The target is an MBL fold metallo-hydrolase from Bacteroidales, or possibly one domain of it.

Target sequence: MISVLTFNHFEVNCSVIFDQTKECVLVDVCCQTESERKELLDFIQKNELQVKHILLTHAHIDHVCGAGFITKEFNLPLELHKDGDTMIGLLDAQAEMMGFNIEGMEDVKFKYIDKNDIIKYGNSELIVLETPGHCAGSVCFYNQKESFVVVGDVLFQNSIGRTDLPTGNFDTLMKSIKENLFTLPDTTFVISGHGPATKIGYEKENNPFIN

Starting minibinder, 73 residues: GRIEILAEPNADPARMRAYVDELFDQVFDLFGRRGDEETLGRLRRIRAFFEKHPDLVNLLYLFFREFVRAIQQ

Backbone model:
């Protein structure tokens, strides 16, 4: 089961993933205001969720900006790909240039995840897919049984992630999409970092930036 | 006054640093004439990041490009 809460000026989709055991995974916690933090915590509490993992698709400021808050709240590390370290090292610069608050980031503990790692919650699991091109260290989280993938800013409905920011590369992004997303079943739901959900099969046929 | 900016960084870091310094001068002049002290304060802090990380000029430039685009809208 996946629920999406949208936060901050960049309207980033935070994913709350759980199963019938109530064990829960959070992806891209991006709350900026006290009201947004309360909204996320209220959702977790009302659904009686037990947070086991705090995951990051990529270390752009609009996705990672809530990490200080949420890792402290649950006393858990932020889990990300090690290639995201360059962007983590520049969070202060990103925050200043994009107008974000990142209080508490100095206390965040990191845990590295890698291609094909399995992240377990209750009786369920996510498979880590490596998908650079938008940002170094960009990963997707794939639930095969429930047929969904959380892709951050790799693939959007009728669009793709931009490749003109630091560590971006168009050819790398095309390879990531074709080799690691378009090889998933056509019925797989895509939960993007911004905007509406889509499907792998729809994007294979209709995405104007592919092919 | 709109400031033209490079879409892609220069492959030569020394030329890129020189360009970034000139861009800062133009942006400081423009927003100084407008009396925009908030933007000037942000510019000073951003320039400090470039000074702290001289080996990352091209990477920091790509973020700075987005900042300059945003403040000119």
């Amino acid at each position: 089961m996946i629920s999406v809460l949208t936060f901050n000026h960049f309207e980033v989709n935070c994913s709350v993933i759980f199963d019938q055991t109530k064990e829960c995974v959070l992806v891209d916690v991006c709350c900026q205001t006290e009201s947004e933090r309360k909204e996320l915590l209220d959702f977790i509490q009302k659904n009686e969720l037990q947070v086991k993992h705090i995951l990051l698709t990529h270390a752009h400021i609009d996705h990672v900006c809530g990490a200080g808050f949420i890792t402290k709240e649950f006393n858990l590390p932020l889990e990300l790909h090690k290639d995201g370290d360059t962007m983590i090292g520049l969070l202060d610069a990103q925050a200043e240039m994009m107008g974000f608050n990142i209080e508490g980031m100095e206390d965040v503990k990191f845990k590295y995840i890698d291609k094909n790692d399995i992240i377990k919650y209750g009786n369920s699991e996510l498979i880590v897919l490596e998908t650079p091109g938008h940002c170094a260290g960009s990963v997707c989280f794939y639930n095969q049984k429930e047929s969904f993938v959380v892709v951050g800013d790799v693939l959007f409905q009728n669009s793709i992630g931009r490749t003109d920011l630091p560590t971006g590369n168009f050819d790398t992004l095309m390879k990531s999409i074709k080799e690691n997303l378009f090889t998933l079943p056509d019925t797989t739901f895509v939960i993007s970092g911004h905007g509406p959900a889509t499907k792998i099969g729809y994007e294979k046929e209709n995405n104007p930036f592919i092919n | 006054g709109r400031i033209e900016i490079l879409a892609e960084p220069n492959a030569d870091p020394a030329r890129m640093r020189a360009y970034v310094d000139e861009l800062f001068d133009q942006v400081f002049d423009l927003f100084g004439r407008r009396g925009d002290e908030e933007t000037l304060g942000r510019l000073r802090r951003i320039r400090a990041f470039f000074e702290k990380h001289p080996d990352l000029v091209n990477l920091l430039y790509l973020f700075f490009r987005e900042f300059v685009r945003a403040i000119q809208q």

The site combines a helical stretch of the target, from Met87 to Met98, with a loop carrying Arg162, Asp164, Leu165 and Pro166. The binder's second helix pairs Arg42 and Arg45 with target Glu96, while its third lays phenylalanines against target Met97 and reaches the loop. All structures and binding effects here are model predictions, not experimental findings.

## Variant 1: L59N+E66K

By the model, L59N+E66K is far less likely to bind than the starting design, which remains the current lead. Binder Leu59 rests against target Met87, Leu90 and Pro166, and binder Glu66 pairs with target Arg162. The variant cannot be placed reliably. Lysine may repel that arginine, but the two effects are not separated.

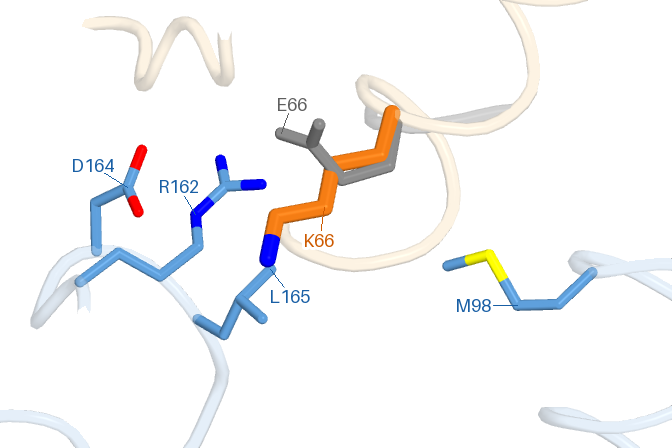
E66K laid onto the earlier design's pose, with the old side chain gray, the new one orange, and target Met98, Arg162, Asp164 and Leu165 blue. In every panel, a dashed line is a polar contact in that particular model; the description keeps to bonds found in a majority of the models.

## Variant 2: R42P+F63W

R42P+F63W makes predicted binding much less likely. Binder Arg42 holds target Glu96 through a salt bridge and a backbone hydrogen bond, while binder Phe63 sits among target Met87, Gln94, Met97 and Pro166. No dependable complex emerges. Proline may disturb the second helix, and tryptophan may crowd the pocket.

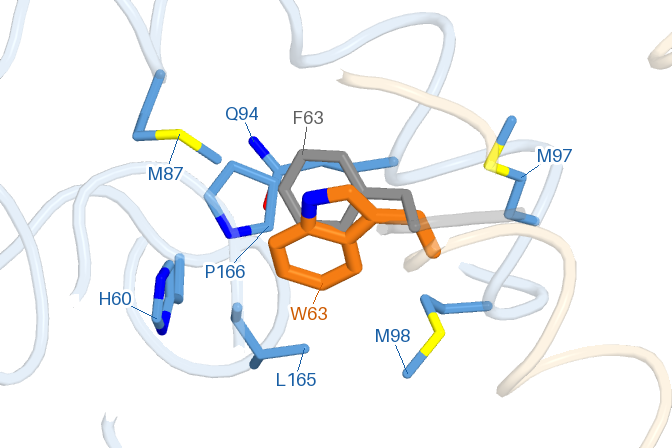
F63W with target Met87, Gln94, Met97 and Pro166.

## Variant 3: F63Y+R69I

With F63Y+R69I, the model finds binding less likely. Tyrosine adds a hydroxyl to a ring in largely nonpolar surroundings, and isoleucine removes a positive binder charge near target Arg162. The hydroxyl may cost more than reduced repulsion returns, although the variant's placement is too uncertain to tell.

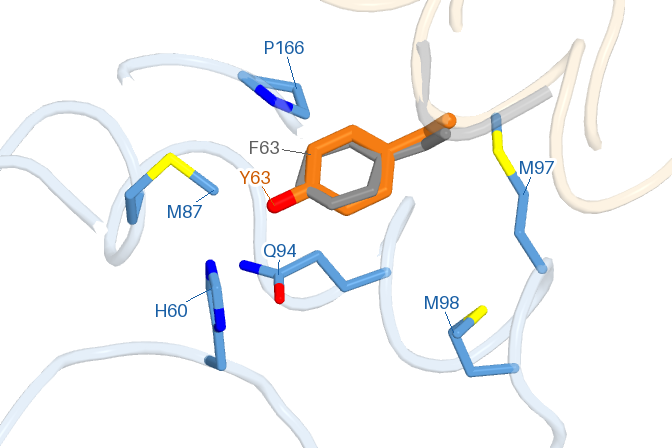
F63Y with target Met87, Gln94, Met97 and Pro166.

## Variant 4: F49L+L56H

F49L+L56H is more likely to bind, by the model, and becomes the current lead. Binder Leu49 keeps phenylalanine's contacts with target Asp92, Ala93 and Glu96. In the binder's loop, His56 settles against target Leu90, which leucine only grazed.

Nearby, binder Lys52 gains a salt bridge to target Asp92, and binder His53 hydrogen-bonds to that aspartate and meets target Leu90. Binder Glu66 loses touch with target Met98. Together, the replacements seem to seat this end of the second helix more closely.

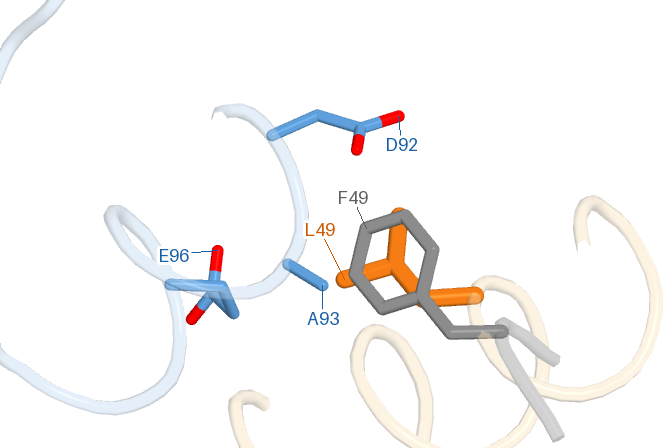
F49L with target Asp92, Ala93 and Glu96.

## Variant 5: R45Y+E66Q

R45Y+E66Q lowers the predicted chance of binding relative to the current lead. Binder Tyr45 still lies against target Glu96 but lacks arginine's salt bridge. Binder Gln66 gives up the bridge to target Arg162 and only brushes its surroundings, while binder Arg65 loses its hydrogen bond to the target's Asp164 backbone. The missing charge pairs plausibly explain the decline.

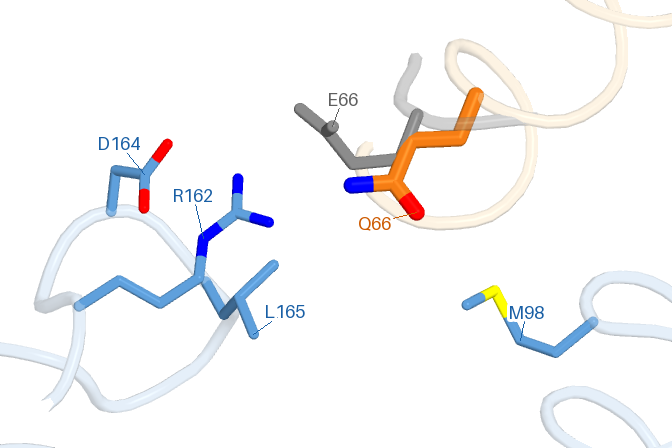
E66Q with target Met98, Arg162, Asp164 and Leu165.

## Variant 6: L62I+E66D

L62I+E66D leaves the modelled likelihood of binding about unchanged and is not carried forward. Binder Ile62 keeps leucine's contact with target Pro166 and adds Leu165. The shorter binder Asp66 loses target Leu165 but still pairs with Arg162, suggesting that charge matters more than length here.

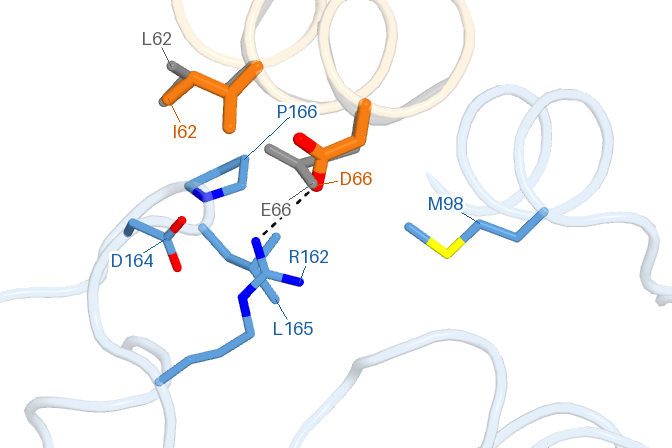
L62I+E66D with target Arg162, Leu165 and Pro166.

## Variant 7: K52N+F64Y

The model makes K52N+F64Y far less likely to bind. Binder Asn52 loses lysine's salt bridge to target Asp92 and finds no lasting partner. Binder Tyr64 touches target Met97 as phenylalanine did, but its neighbor Phe63 loses target Met98. The broken charge pair is a plausible cause, though the added hydroxyl may contribute.

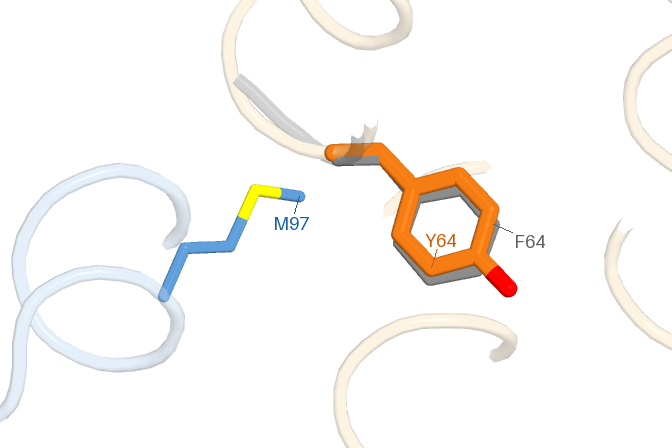
F64Y with target Met97.

## Variant 8: F63Y+F64W

For F63Y+F64W, binding is predicted to be less likely. Binder Tyr63 keeps the pocket contacts and adds a hydrogen bond to target Gln94, and binder Trp64 stays on target Met97. The contacts do not explain the decline. Burying a hydroxyl or fitting a larger ring may carry a cost.

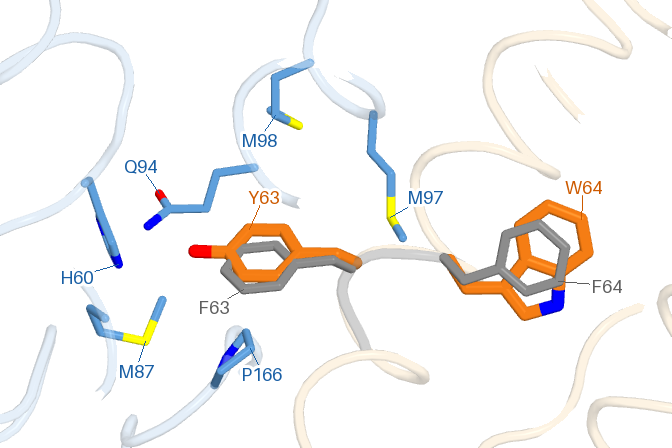
F63Y+F64W with target Met87, Gln94, Met97, Met98 and Pro166.

## Variant 9: F63R+F64I

F63R+F64I sharply reduces the computed chance of binding. Both of the replaced binder rings touch target Met97 in the current lead, and the variant has no trustworthy placement. A charge among the target's methionines is probably unfavorable, and branched isoleucine may suit the helix less well.

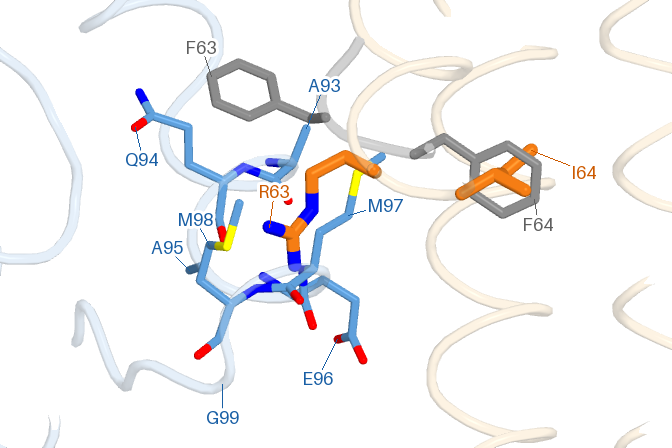
F63R+F64I laid onto the earlier design's pose, with target Gln94, Met97 and Met98.

## Variant 10: L60R+R65A

L60R+R65A is much less likely to bind, according to the model. In the current lead, binder Leu60 covers target Leu90, and binder Arg65 hydrogen-bonds to the target's Asp164 backbone. The new contacts cannot be established, but arginine brings charge to a nonpolar spot and alanine's side chain cannot hydrogen-bond. Either could hurt.

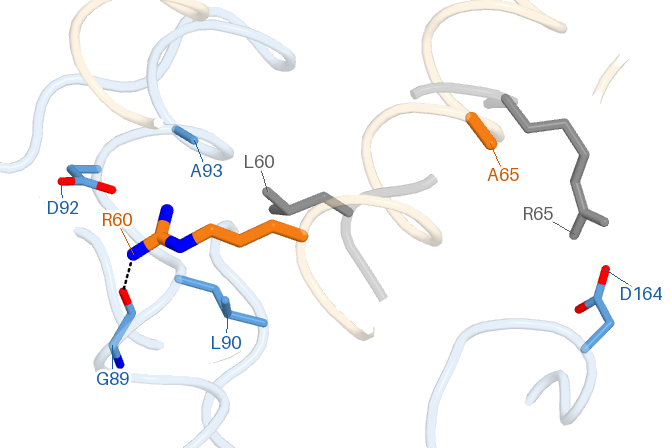
L60R+R65A with target Leu90, Ala93 and Asp164.

## Variant 11: H53S+E66D

With H53S+E66D, predicted binding becomes far less likely. Binder Ser53 loses histidine's contact with target Leu90 and its hydrogen bond to Asp92, while binder Asp66 keeps the bridge to target Arg162. Because E66D is tolerated in variant 6, H53S is the likelier cause, although L62I may compensate there.

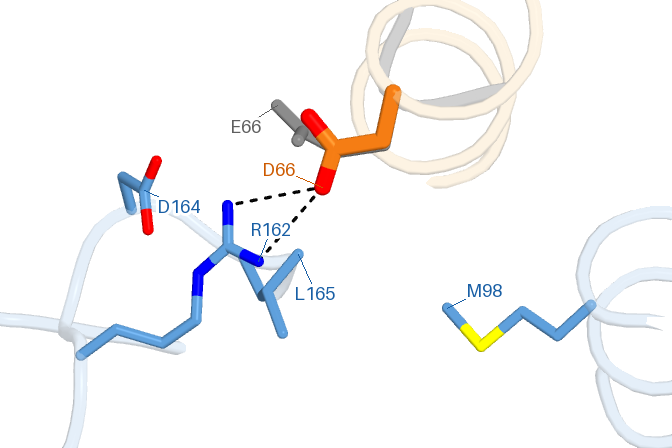
E66D with target Met98, Arg162, Asp164 and Leu165.

## Variant 12: A48G+L59Q

A48G+L59Q raises the modelled likelihood of binding, and both replacements join the current lead. Binder position 48 has no stable target contact before or after. Binder Gln59 keeps target Pro166 but releases Leu90, while binder Leu60 gains target Ala93 and binder Glu66 regains target Met98. A small resettling of the third helix may account for the gain. Position 59 evidently accepts a polar residue, so polarity there is not enough to explain variant 1.

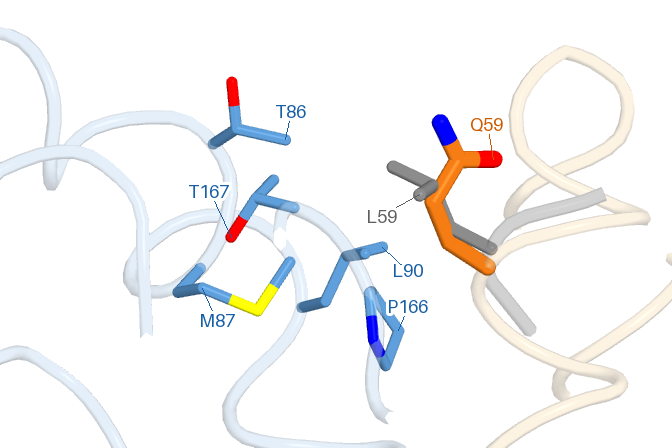
L59Q with target Met87, Leu90 and Pro166.

## Variant 13: I5V+N58Q

By the model, I5V+N58Q is more likely to bind, and it becomes the current lead. Neither binder position 5, in a loop, nor 58, in the third helix, engages the target consistently before or after. Contacts offer no explanation, though an effect on the binder's own fold is possible.

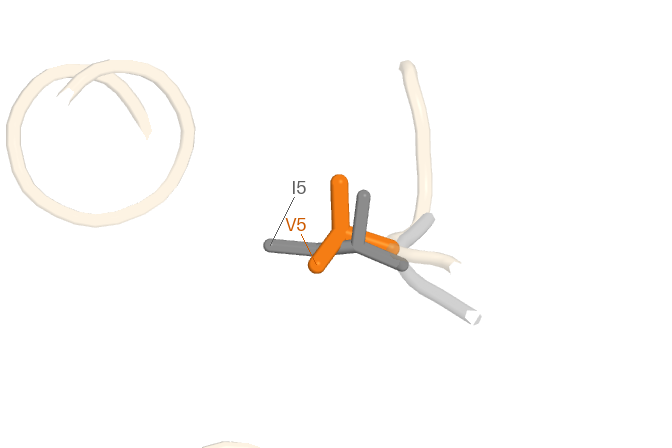
I5V, with no target residue close enough to draw.

## Variant 14: A11P+T39I

A11P+T39I is predicted to be about as likely to bind as the current lead, which stays. Binder position 11 lies in a loop and 39 in the second helix. Neither the old nor the new side chains hold the target, consistent with the lack of change.

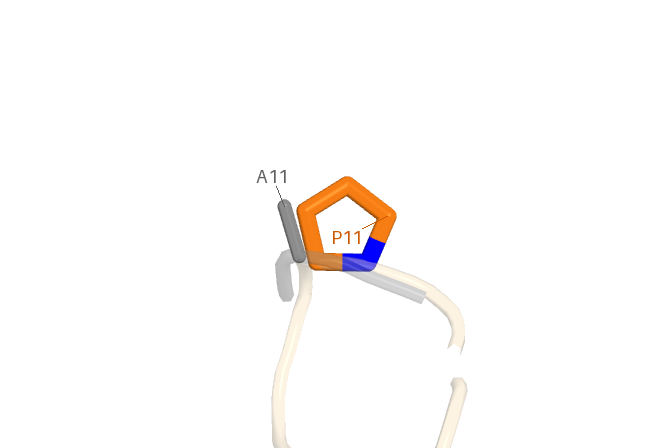
A11P, with no target residue near enough to show.

## Variant 15: E4P+E22D

E4P+E22D makes no clear difference to the computed chance of binding and is not kept. Proline removes a charge from a binder loop, and aspartate shortens an acidic side chain in the first helix. Both positions remain without a lasting target partner.

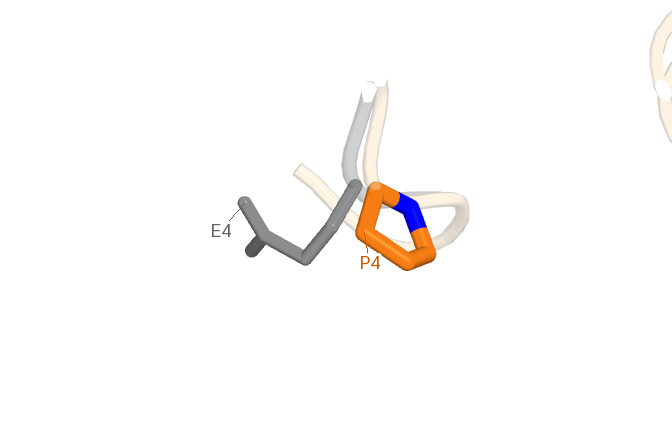
E4P, with no target residue within drawing range.

## Variant 16: L49G+L62A

L49G+L62A leaves the design far less likely to bind, by the model. Binder Gly49 only skims target Ala93, where leucine also reached Asp92 and Glu96. Binder Ala62 keeps target Pro166 but loses Leu165. Although binder Phe50 gains target Met97, binder Phe63 loses target Pro166, and binder Arg65 loses its hydrogen bond and salt bridge to target Asp164. Removing both leucines probably loosens the wider interface.

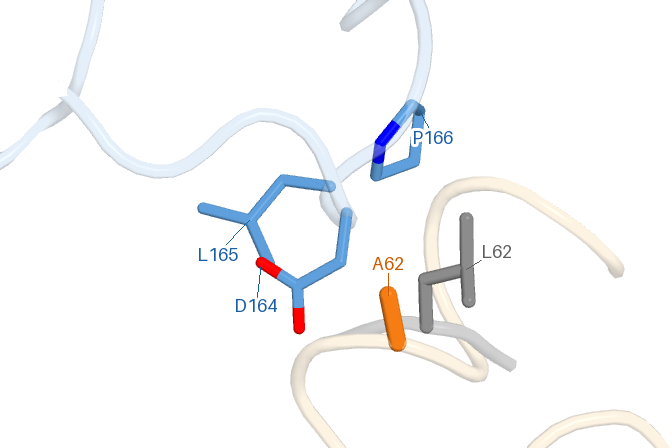
L62A with target Asp164, Leu165 and Pro166.

## Final design

The best design is variant 13, carrying I5V+A48G+F49L+L56H+N58Q+L59Q. By the model it is far more likely to bind than the start, and its interface is predicted with confidence.

Final sequence: GRIEVLAEPNADPARMRAYVDELFDQVFDLFGRRGDEETLGRLRRIRGLFEKHPDHVQQLYLFFREFVRAIQQ

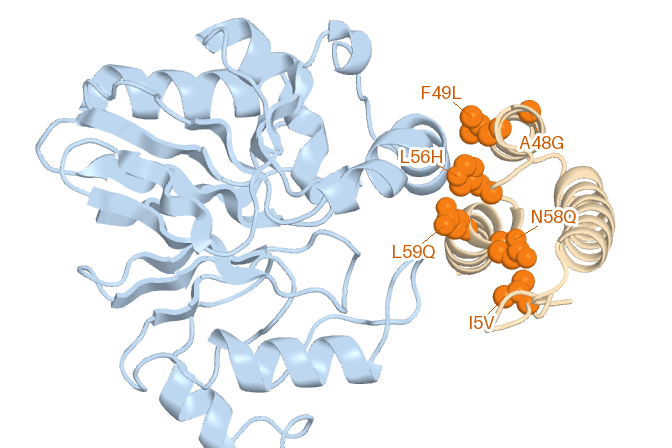
The whole final complex, with the target pale blue, the binder pale orange and side chains that differ from the start as orange spheres.

## What the target wants from a binder

The predictions favor a nonpolar center. Binder Phe63 occupies the pocket of target Met87, Gln94, Met97, Met98 and Pro166, while binder Ile46, Phe64 and Phe67 surround target Met97. Binder leucines 49 and 60 cover the target's helical stretch, and leucine or isoleucine at 62 meets its loop.

Around this center, they favor matched polar partners: binder Arg42 and Arg45 for target Glu96, binder Lys52 and His53 for target Asp92, binder Arg65 for target Asp164, and an acid at binder position 66 for target Arg162. Binder His56 and Gln59 fit beside target Leu90 and Pro166, respectively.

The predictions disfavor variants that break these pairs, put charge or larger rings in the center, cut back the contacting leucines to glycine and alanine, or place proline at binder position 42. Because every variant combines two replacements, each single-position preference remains an inference.